Student: The target is the bacterial mRNA interferase RelE: MHGLAFLPEALAEWNALDKGVRSQFRKALEKRLKSPVVESARLRGDLRECFKIKLQSSGHRLVYTIENDQLVVIVVAIGKRDNLAVYKASTKRLS

The starting antibody Fv, numbered sequentially along each chain, is: VH: QVQLVQSGAEVKKPGASVKVSCKAFGYDFTDYFMHWVRQAPGQGLEWVGWIKPDDGETNYAQKFQGRVTMTRDTSISTAYMELSRLRSDDTAVYYCARSISFNPLLEIWGQGTMVTVSS VL: DIQMTQSPSSVSASVGDRVTIACRASESVHFFVNWYQQRPGKAPQLLIYAAKFLFSGVPSRFSGSGSGTDFTLTINSLQPEDFATYYCQQDRRPPLTFGGGTKLEIK

Folding the sequences together gives this model.
Amino acid sequence: MHGLAFLPEALAEWNALDKGVRSQFRKALEKRLKSPVVESARLRGDLRECFKIKLQSSGHRLVYTIENDQLVVIVVAIGKRDNLAVYKASTKRLS
Amino acid sequence: QVQLVQSGAEVKKPGASVKVSCKAFGYDFTDYFMHWVRQAPGQGLEWVGWIKPDDGETNYAQKFQGRVTMTRDTSISTAYMELSRLRSDDTAVYYCARSISFNPLLEIWGQGTMVTVSS
Amino acid sequence: DIQMTQSPSSVSASVGDRVTIACRASESVHFFVNWYQQRPGKAPQLLIYAAKFLFSGVPSRFSGSGSGTDFTLTINSLQPEDFATYYCQQDRRPPLTFGGGTKLEIK
């Protein structure tokens, strides 16, 4: 069973989500933890070791990375798709 | 403000049952797991189990299997733990604690409920 | 079940001291170790999760390290409010298990 952890900033973002968005992400994460490497969700460039979960209805994105040696999904950032803000935050938090 | 408020202290005789409640405030109750952890007087912490409030799924420590039942009422954002066939070594403070997933970082704790089992 | 062994069981220290508390798992838990602080008469409070991440609002004088079986909590420059009992806990797999605790007392 894959473990789940949050960067401190991502934990705060999770706890601030609206109920509907958080419920959708929780269900999506439960499924993703069974098989977290999803090539179609892989990010590009500096974030190529990261993956996304996107919620079509709300436009929210969740960015995570995987520690392959320890079978752990680490949530890096959560936010609305808005001028690449979540991806810029992800790059900053991983540097 | 996020908080968990538990029911008051209980005094029970051996063989009885106790049901402790934990009411959630300030967050979306069904989006988080609820754990129960107990602490006997002067002792460390012992995990009892968890419940998923959205569907009622539970996971109990083997030691409590068959004696513990965890339930919830989502209409009042309240989780319950019932422990049956009480023994004197069940005397403890019982805490509820919230976590994001099955992988519990127990981030918010209730104030605790003292359950005393004595003849 | 995964056993968590804490040492020392108690430590006396002065304000300003540096204290290190150890926790050992009976099998690898990767970095799935959390640390809690419990003041007398109060519920535990989360300090550190995933071995090294500070929970929101926790002062930077607290730090955690380790992976696999050996973990440490370090408190740099102790403050009066830090005198409490500290517990490690593994959340690699159920049943979740805690260390026996380390009571930190003022010298």

Tutor: All structures and changes in binding here are computed predictions, not measurements.

Student: The first candidate is heavy-chain Y32T. This CDR-H1 tyrosine rests against target W14 and R22 and hydrogen-bonds to N15 and R22. Is the variant predicted to bind worse?

Tutor: Yes, far worse than the start, our template, and it has no reliable placement on RelE. Threonine keeps a hydroxyl but probably lacks the ring's reach and surface.

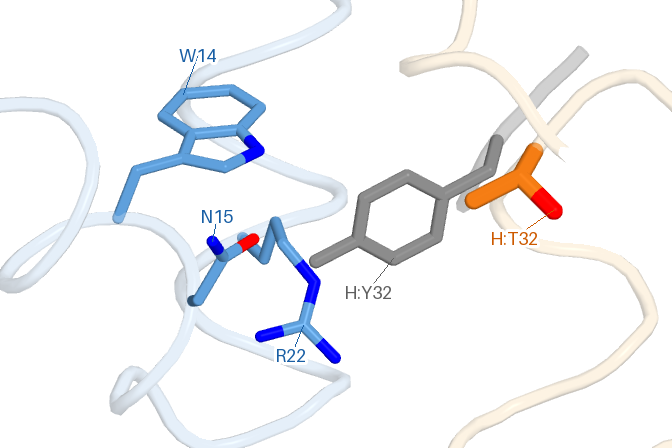
Heavy-chain Y32T, with the old side chain gray, the new one orange, and target W14, N15 and R22 blue. These views use one predicted model apiece and draw its polar contacts as dashes; the text counts only contacts that most of the models share.

Student: In CDR-H3, heavy-chain F102 contacts target M1 and L33. Does F102S make predicted binding less effective?

Tutor: Yes, much less effective, and the binding arrangement becomes uncertain. A small polar serine presumably cannot cover these hydrophobic residues.

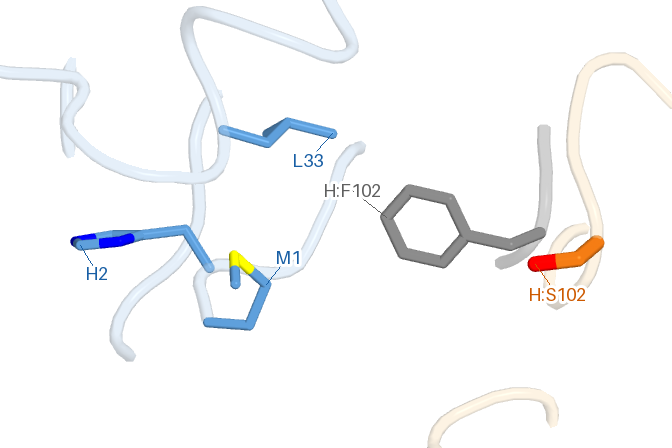
Heavy-chain F102S beside target M1, H2 and L33.

Student: Heavy-chain Y32D+I100N+N103Y changes that tyrosine and two CDR-H3 residues. I100 nestles against target F6, L11 and W14, while N103 touches target G3 and hydrogen-bonds to the L4 backbone. Is predicted binding enhanced?

Tutor: No, diminished, with no trustworthy contacts to inspect. Losing aromatic and aliphatic packing is a plausible cause, but no single edit can be blamed.

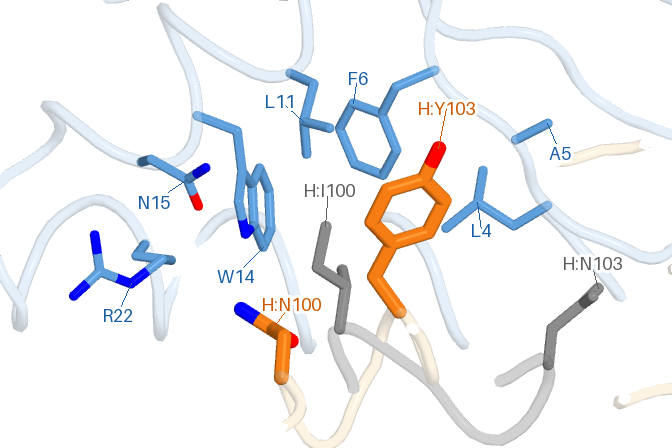
Heavy-chain I100N and N103Y near target L4, F6, L11 and W14.

Student: Next is heavy-chain D28I+Y32R+E107R. Besides the tyrosine, it replaces D28, which touches target K19 and forms a salt bridge with R22, and E107, which grazes target L11 and N15. Is it expected to bind worse?

Tutor: Yes, far worse, and its position is unresolved. Removing two acids and adding two arginines probably suits the basic target K19 and R22 poorly, though losing the tyrosine could suffice.

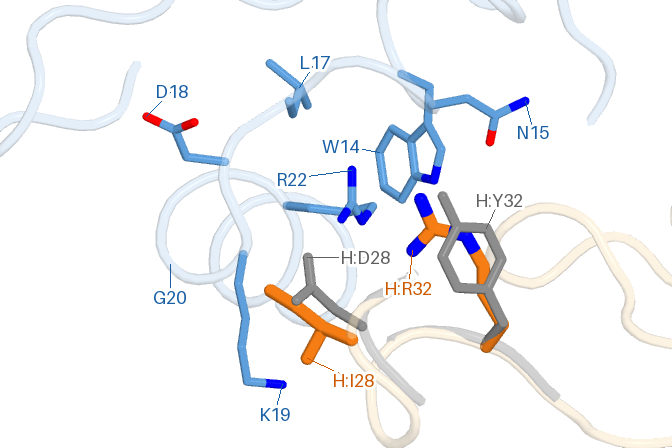
Heavy-chain Y32R and D28I, laid onto the template's pose, near target W14, N15, K19 and R22.

Student: Does heavy-chain I100W, at the contact with target F6, L11 and W14, make modelled binding less effective?

Tutor: Yes, much less effective, with no convincing complex. Tryptophan is hydrophobic too, but may be too bulky here.

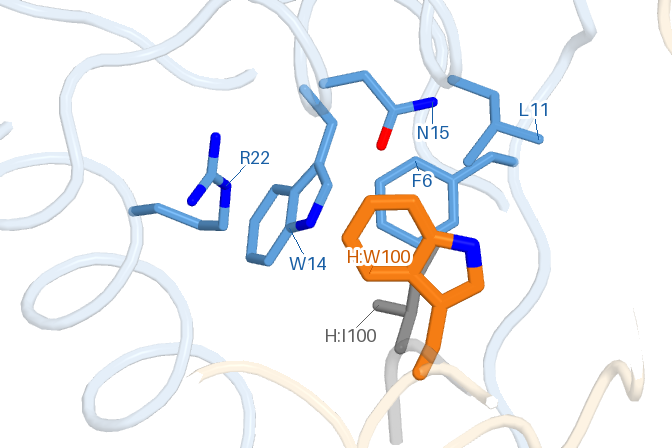
Heavy-chain I100W beside target F6, L11 and W14.

Student: Heavy-chain K52, in CDR-H2, forms a salt bridge with target E30 but sits near the positive R26. Does K52S enhance predicted binding?

Tutor: No, it is essentially unaltered, so the template stays. Serine makes no consistent contact, and heavy-chain F102 trades target M1 for R26. Losing an attraction and a repulsion together may even out.

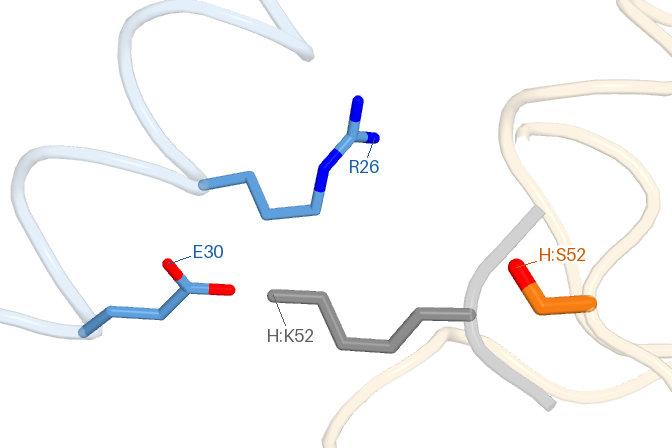
Heavy-chain K52S with target R26 and E30.

Student: Heavy-chain S101, in CDR-H3, only brushes target L4. Is S101E expected to bind worse?

Tutor: No, better, and it becomes the template. Glutamate lies against target R26, whose positive charge probably suits it. Heavy-chain F102 gains packing with target W14 and R26, and heavy-chain Y32 with target N15. These gains apparently outweigh losing the salt bridges of heavy-chain K52 and D54, and the contact of heavy-chain I100 with target W14.

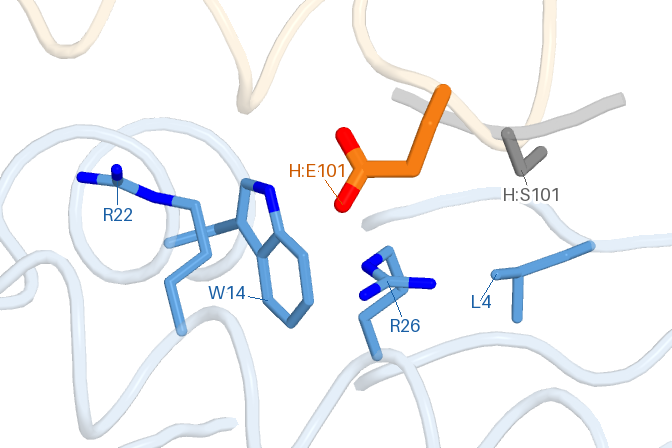
Heavy-chain S101E among target L4, W14, R22 and R26.

Student: Heavy-chain I100 now contacts target F6 and L11. Does I100P make predicted binding less effective?

Tutor: Yes, much less effective, leaving no dependable structure of the complex. Proline may distort the loop while removing isoleucine's packing.

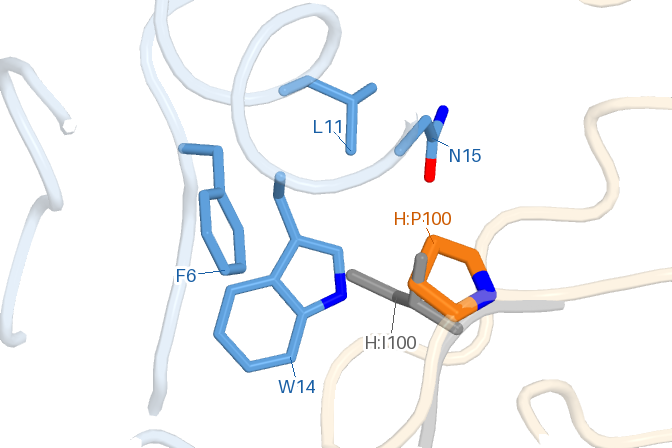
Heavy-chain I100P near target F6, L11, W14 and N15.

Student: Consider heavy-chain D28Q+D31Y with light-chain F55L. Both aspartates form salt bridges with target R22, D31 also with target K19, and the CDR-L2 phenylalanine touches target L11. Is modelled binding enhanced?

Tutor: No, diminished. The new tyrosine meets target D18, K19 and R22 and hydrogen-bonds to the K19 backbone, but the glutamine and leucine make no lasting contact. Heavy-chain T30 also loses its hydrogen bond to target K19. The new packing probably cannot repay these combined losses.

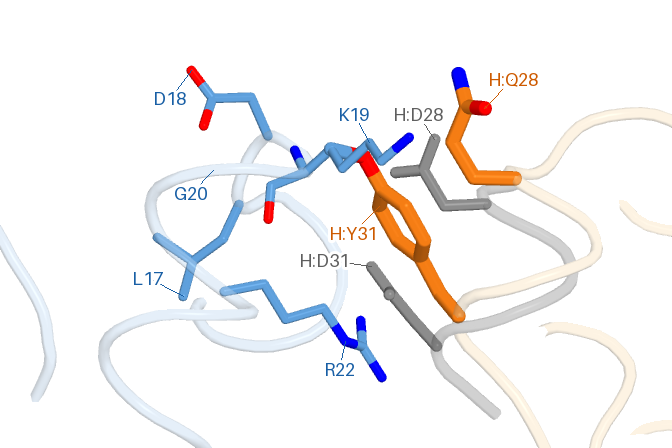
Heavy-chain D31Y and D28Q beside target D18, K19 and R22.

Student: Light-chain Y49, a framework residue, touches target P8 and L11 and hydrogen-bonds to the F6 backbone. Is Y49W predicted to bind worse?

Tutor: Yes, far worse, and where it sits is unclear. Tryptophan lacks the hydroxyl, and its larger ring may not fit.

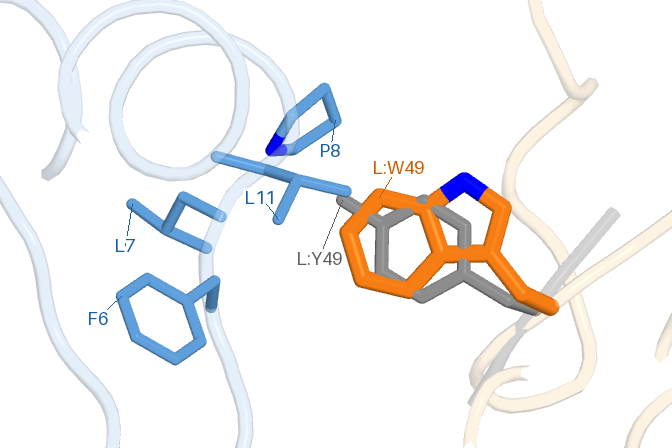
Light-chain Y49W with target F6, L7, P8 and L11.

Student: Light-chain F31, in CDR-L1, leans on target Q70 and V72. Does F31M make computed binding less effective?

Tutor: No, more effective, so it joins the template. Methionine keeps the target V72 contact and makes a backbone hydrogen bond to Q70, while heavy-chain F102 gains contact with target E30. A flexible side chain may let the backbone settle more favorably.

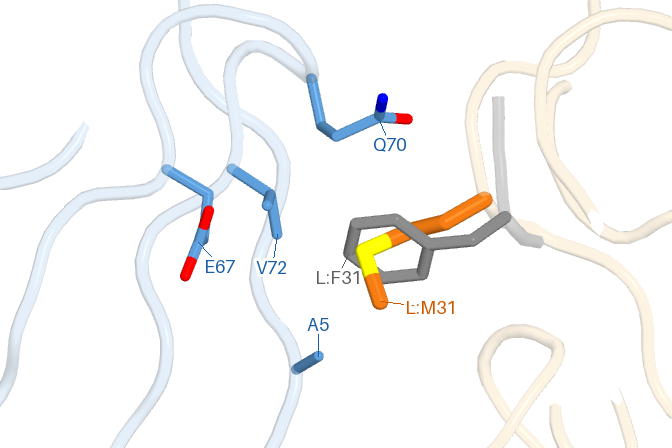
Light-chain F31M near target A5, E67, Q70 and V72.

Student: Now take heavy-chain F102L+N103A+E107D. F102 contacts target L4, W14, R26, L29, E30 and L33. N103 hydrogen-bonds to the target L4 backbone, and E107 to target N15. Is predicted binding enhanced?

Tutor: Yes, enhanced, and all three edits enter the template. Leucine keeps target L4, R26 and E30, while alanine and aspartate make only glancing contact. Heavy-chain I100 regains target W14, and heavy-chain Y32 loses packing with target N15. The contacts do not readily explain the gain, and no edit can be credited alone.

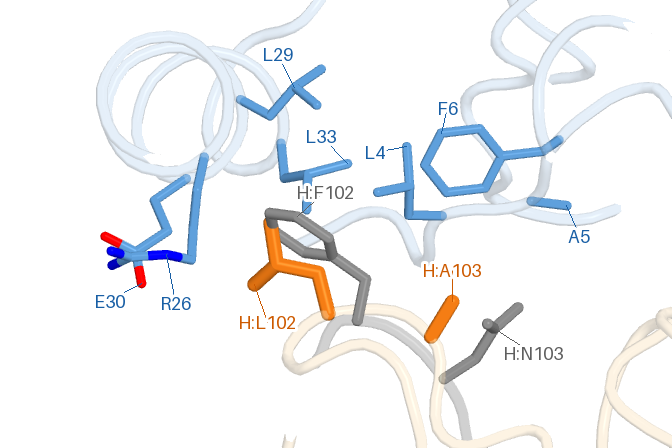
Heavy-chain F102L and N103A among target L4, F6, R26 and E30.

Student: Heavy-chain D28 still touches target K19 and pairs with R22. Is D28E expected to bind worse?

Tutor: No, about equally, so the template stays. Glutamate keeps the target K19 contact but loses the salt bridge. Heavy-chain D31 gains packing with target K19, and light-chain M31 loses its hydrogen bond. Retaining the negative charge may cushion these shifts.

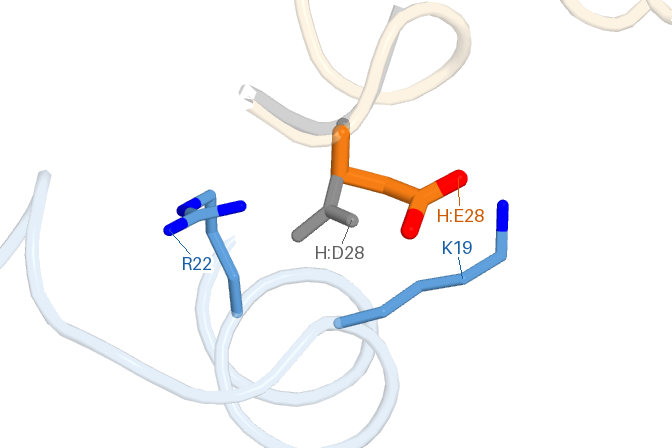
Heavy-chain D28E beside target K19 and R22.

Student: With heavy-chain I100 again against target F6, L11 and W14, does I100F make predicted binding less effective?

Tutor: Yes, much less effective. The ring reaches target L11, W14 and N15 but misses F6. Heavy-chain D28 switches its salt bridge from target R22 to K19, and heavy-chain Y32 and E101 lose packing with target R22 and R26, respectively. The extra bulk seems to displace neighboring contacts.

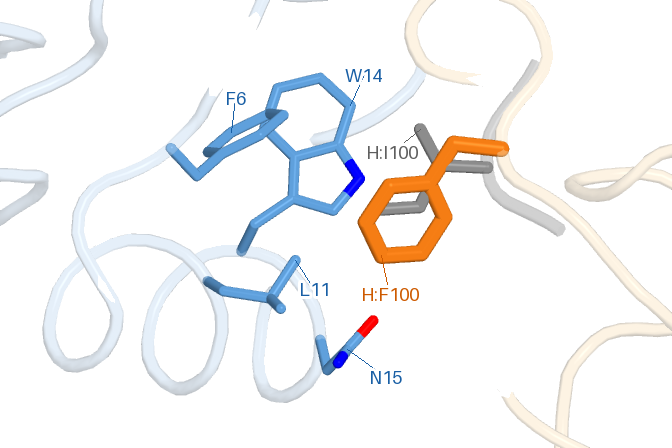
Heavy-chain I100F with target F6, L11, W14 and N15.

Student: What about heavy-chain I100T+D107N with light-chain H30A? The isoleucine occupies that same patch, and the aspartate skims target N15. The CDR-L1 histidine touches target Q70 and L71 and hydrogen-bonds to the Q70 backbone. Is modelled binding enhanced?

Tutor: No, greatly diminished. Threonine only grazes target W14 and N15, asparagine has no stable partner, and alanine keeps just a contact with target Q70. Among other shifts, heavy-chain D28 again swaps target R22 for K19. Lost packing on both chains is a likely cause, though the edits cannot be separated.

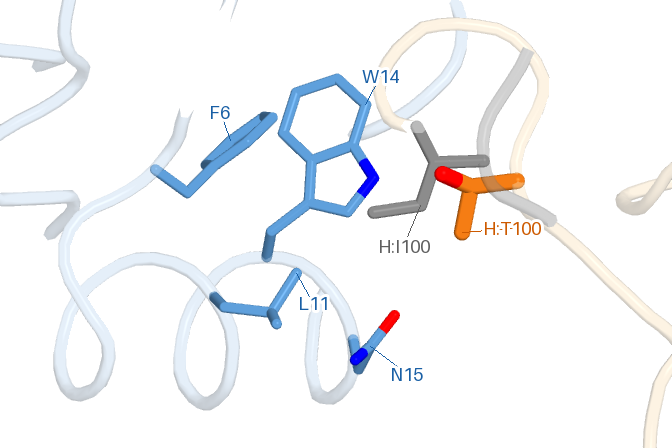
Heavy-chain I100T near target F6, L11, W14 and N15.

Student: Which candidate ranks best overall?

Tutor: The one carrying heavy-chain S101E+F102L+N103A+E107D and light-chain F31M. It is predicted to bind far better than the start, with a confidently modelled interface: VH: QVQLVQSGAEVKKPGASVKVSCKAFGYDFTDYFMHWVRQAPGQGLEWVGWIKPDDGETNYAQKFQGRVTMTRDTSISTAYMELSRLRSDDTAVYYCARSIELAPLLDIWGQGTMVTVSS VL: DIQMTQSPSSVSASVGDRVTIACRASESVHMFVNWYQQRPGKAPQLLIYAAKFLFSGVPSRFSGSGSGTDFTLTINSLQPEDFATYYCQQDRRPPLTFGGGTKLEIK

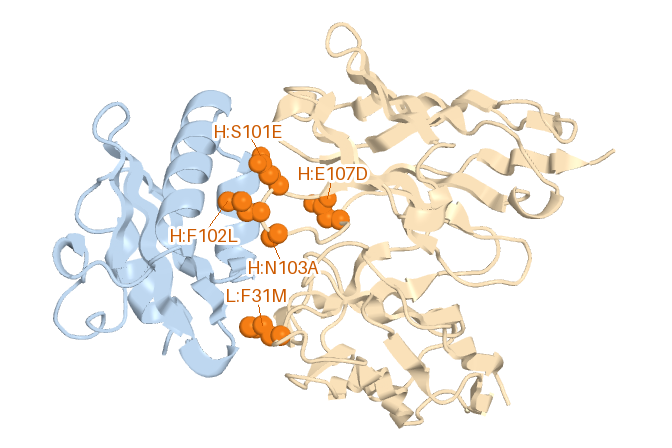
The whole final complex, with the target pale blue, the binder pale orange, and side chains that differ from the start as orange spheres.

Student: So what does RelE want from a binder?

Tutor: The predictions favor closely fitted hydrophobic contacts bordered by acids. On the heavy chain, that means isoleucine at 100 against target F6, L11 and W14, tyrosine at 32 against target N15 and R22, and a hydrophobic residue such as leucine at 102. Acids at heavy-chain 28 and 31 complement target K19 and R22, while heavy-chain E101 forms a salt bridge with target R26 in the final model.

On the light chain, they favor methionine over phenylalanine at 31, beside target Q70 and V72, and tyrosine at 49, bonded to the target F6 backbone. Light-chain H30, F32, F53 and F55 add packing, though none is varied alone.

They disfavor large rings or proline at heavy-chain 100, small polar residues at heavy-chain 32 or 102, and tryptophan at light-chain 49. Removing the CDR-H1 acids also looks unfavorable, although that evidence comes only from combined edits.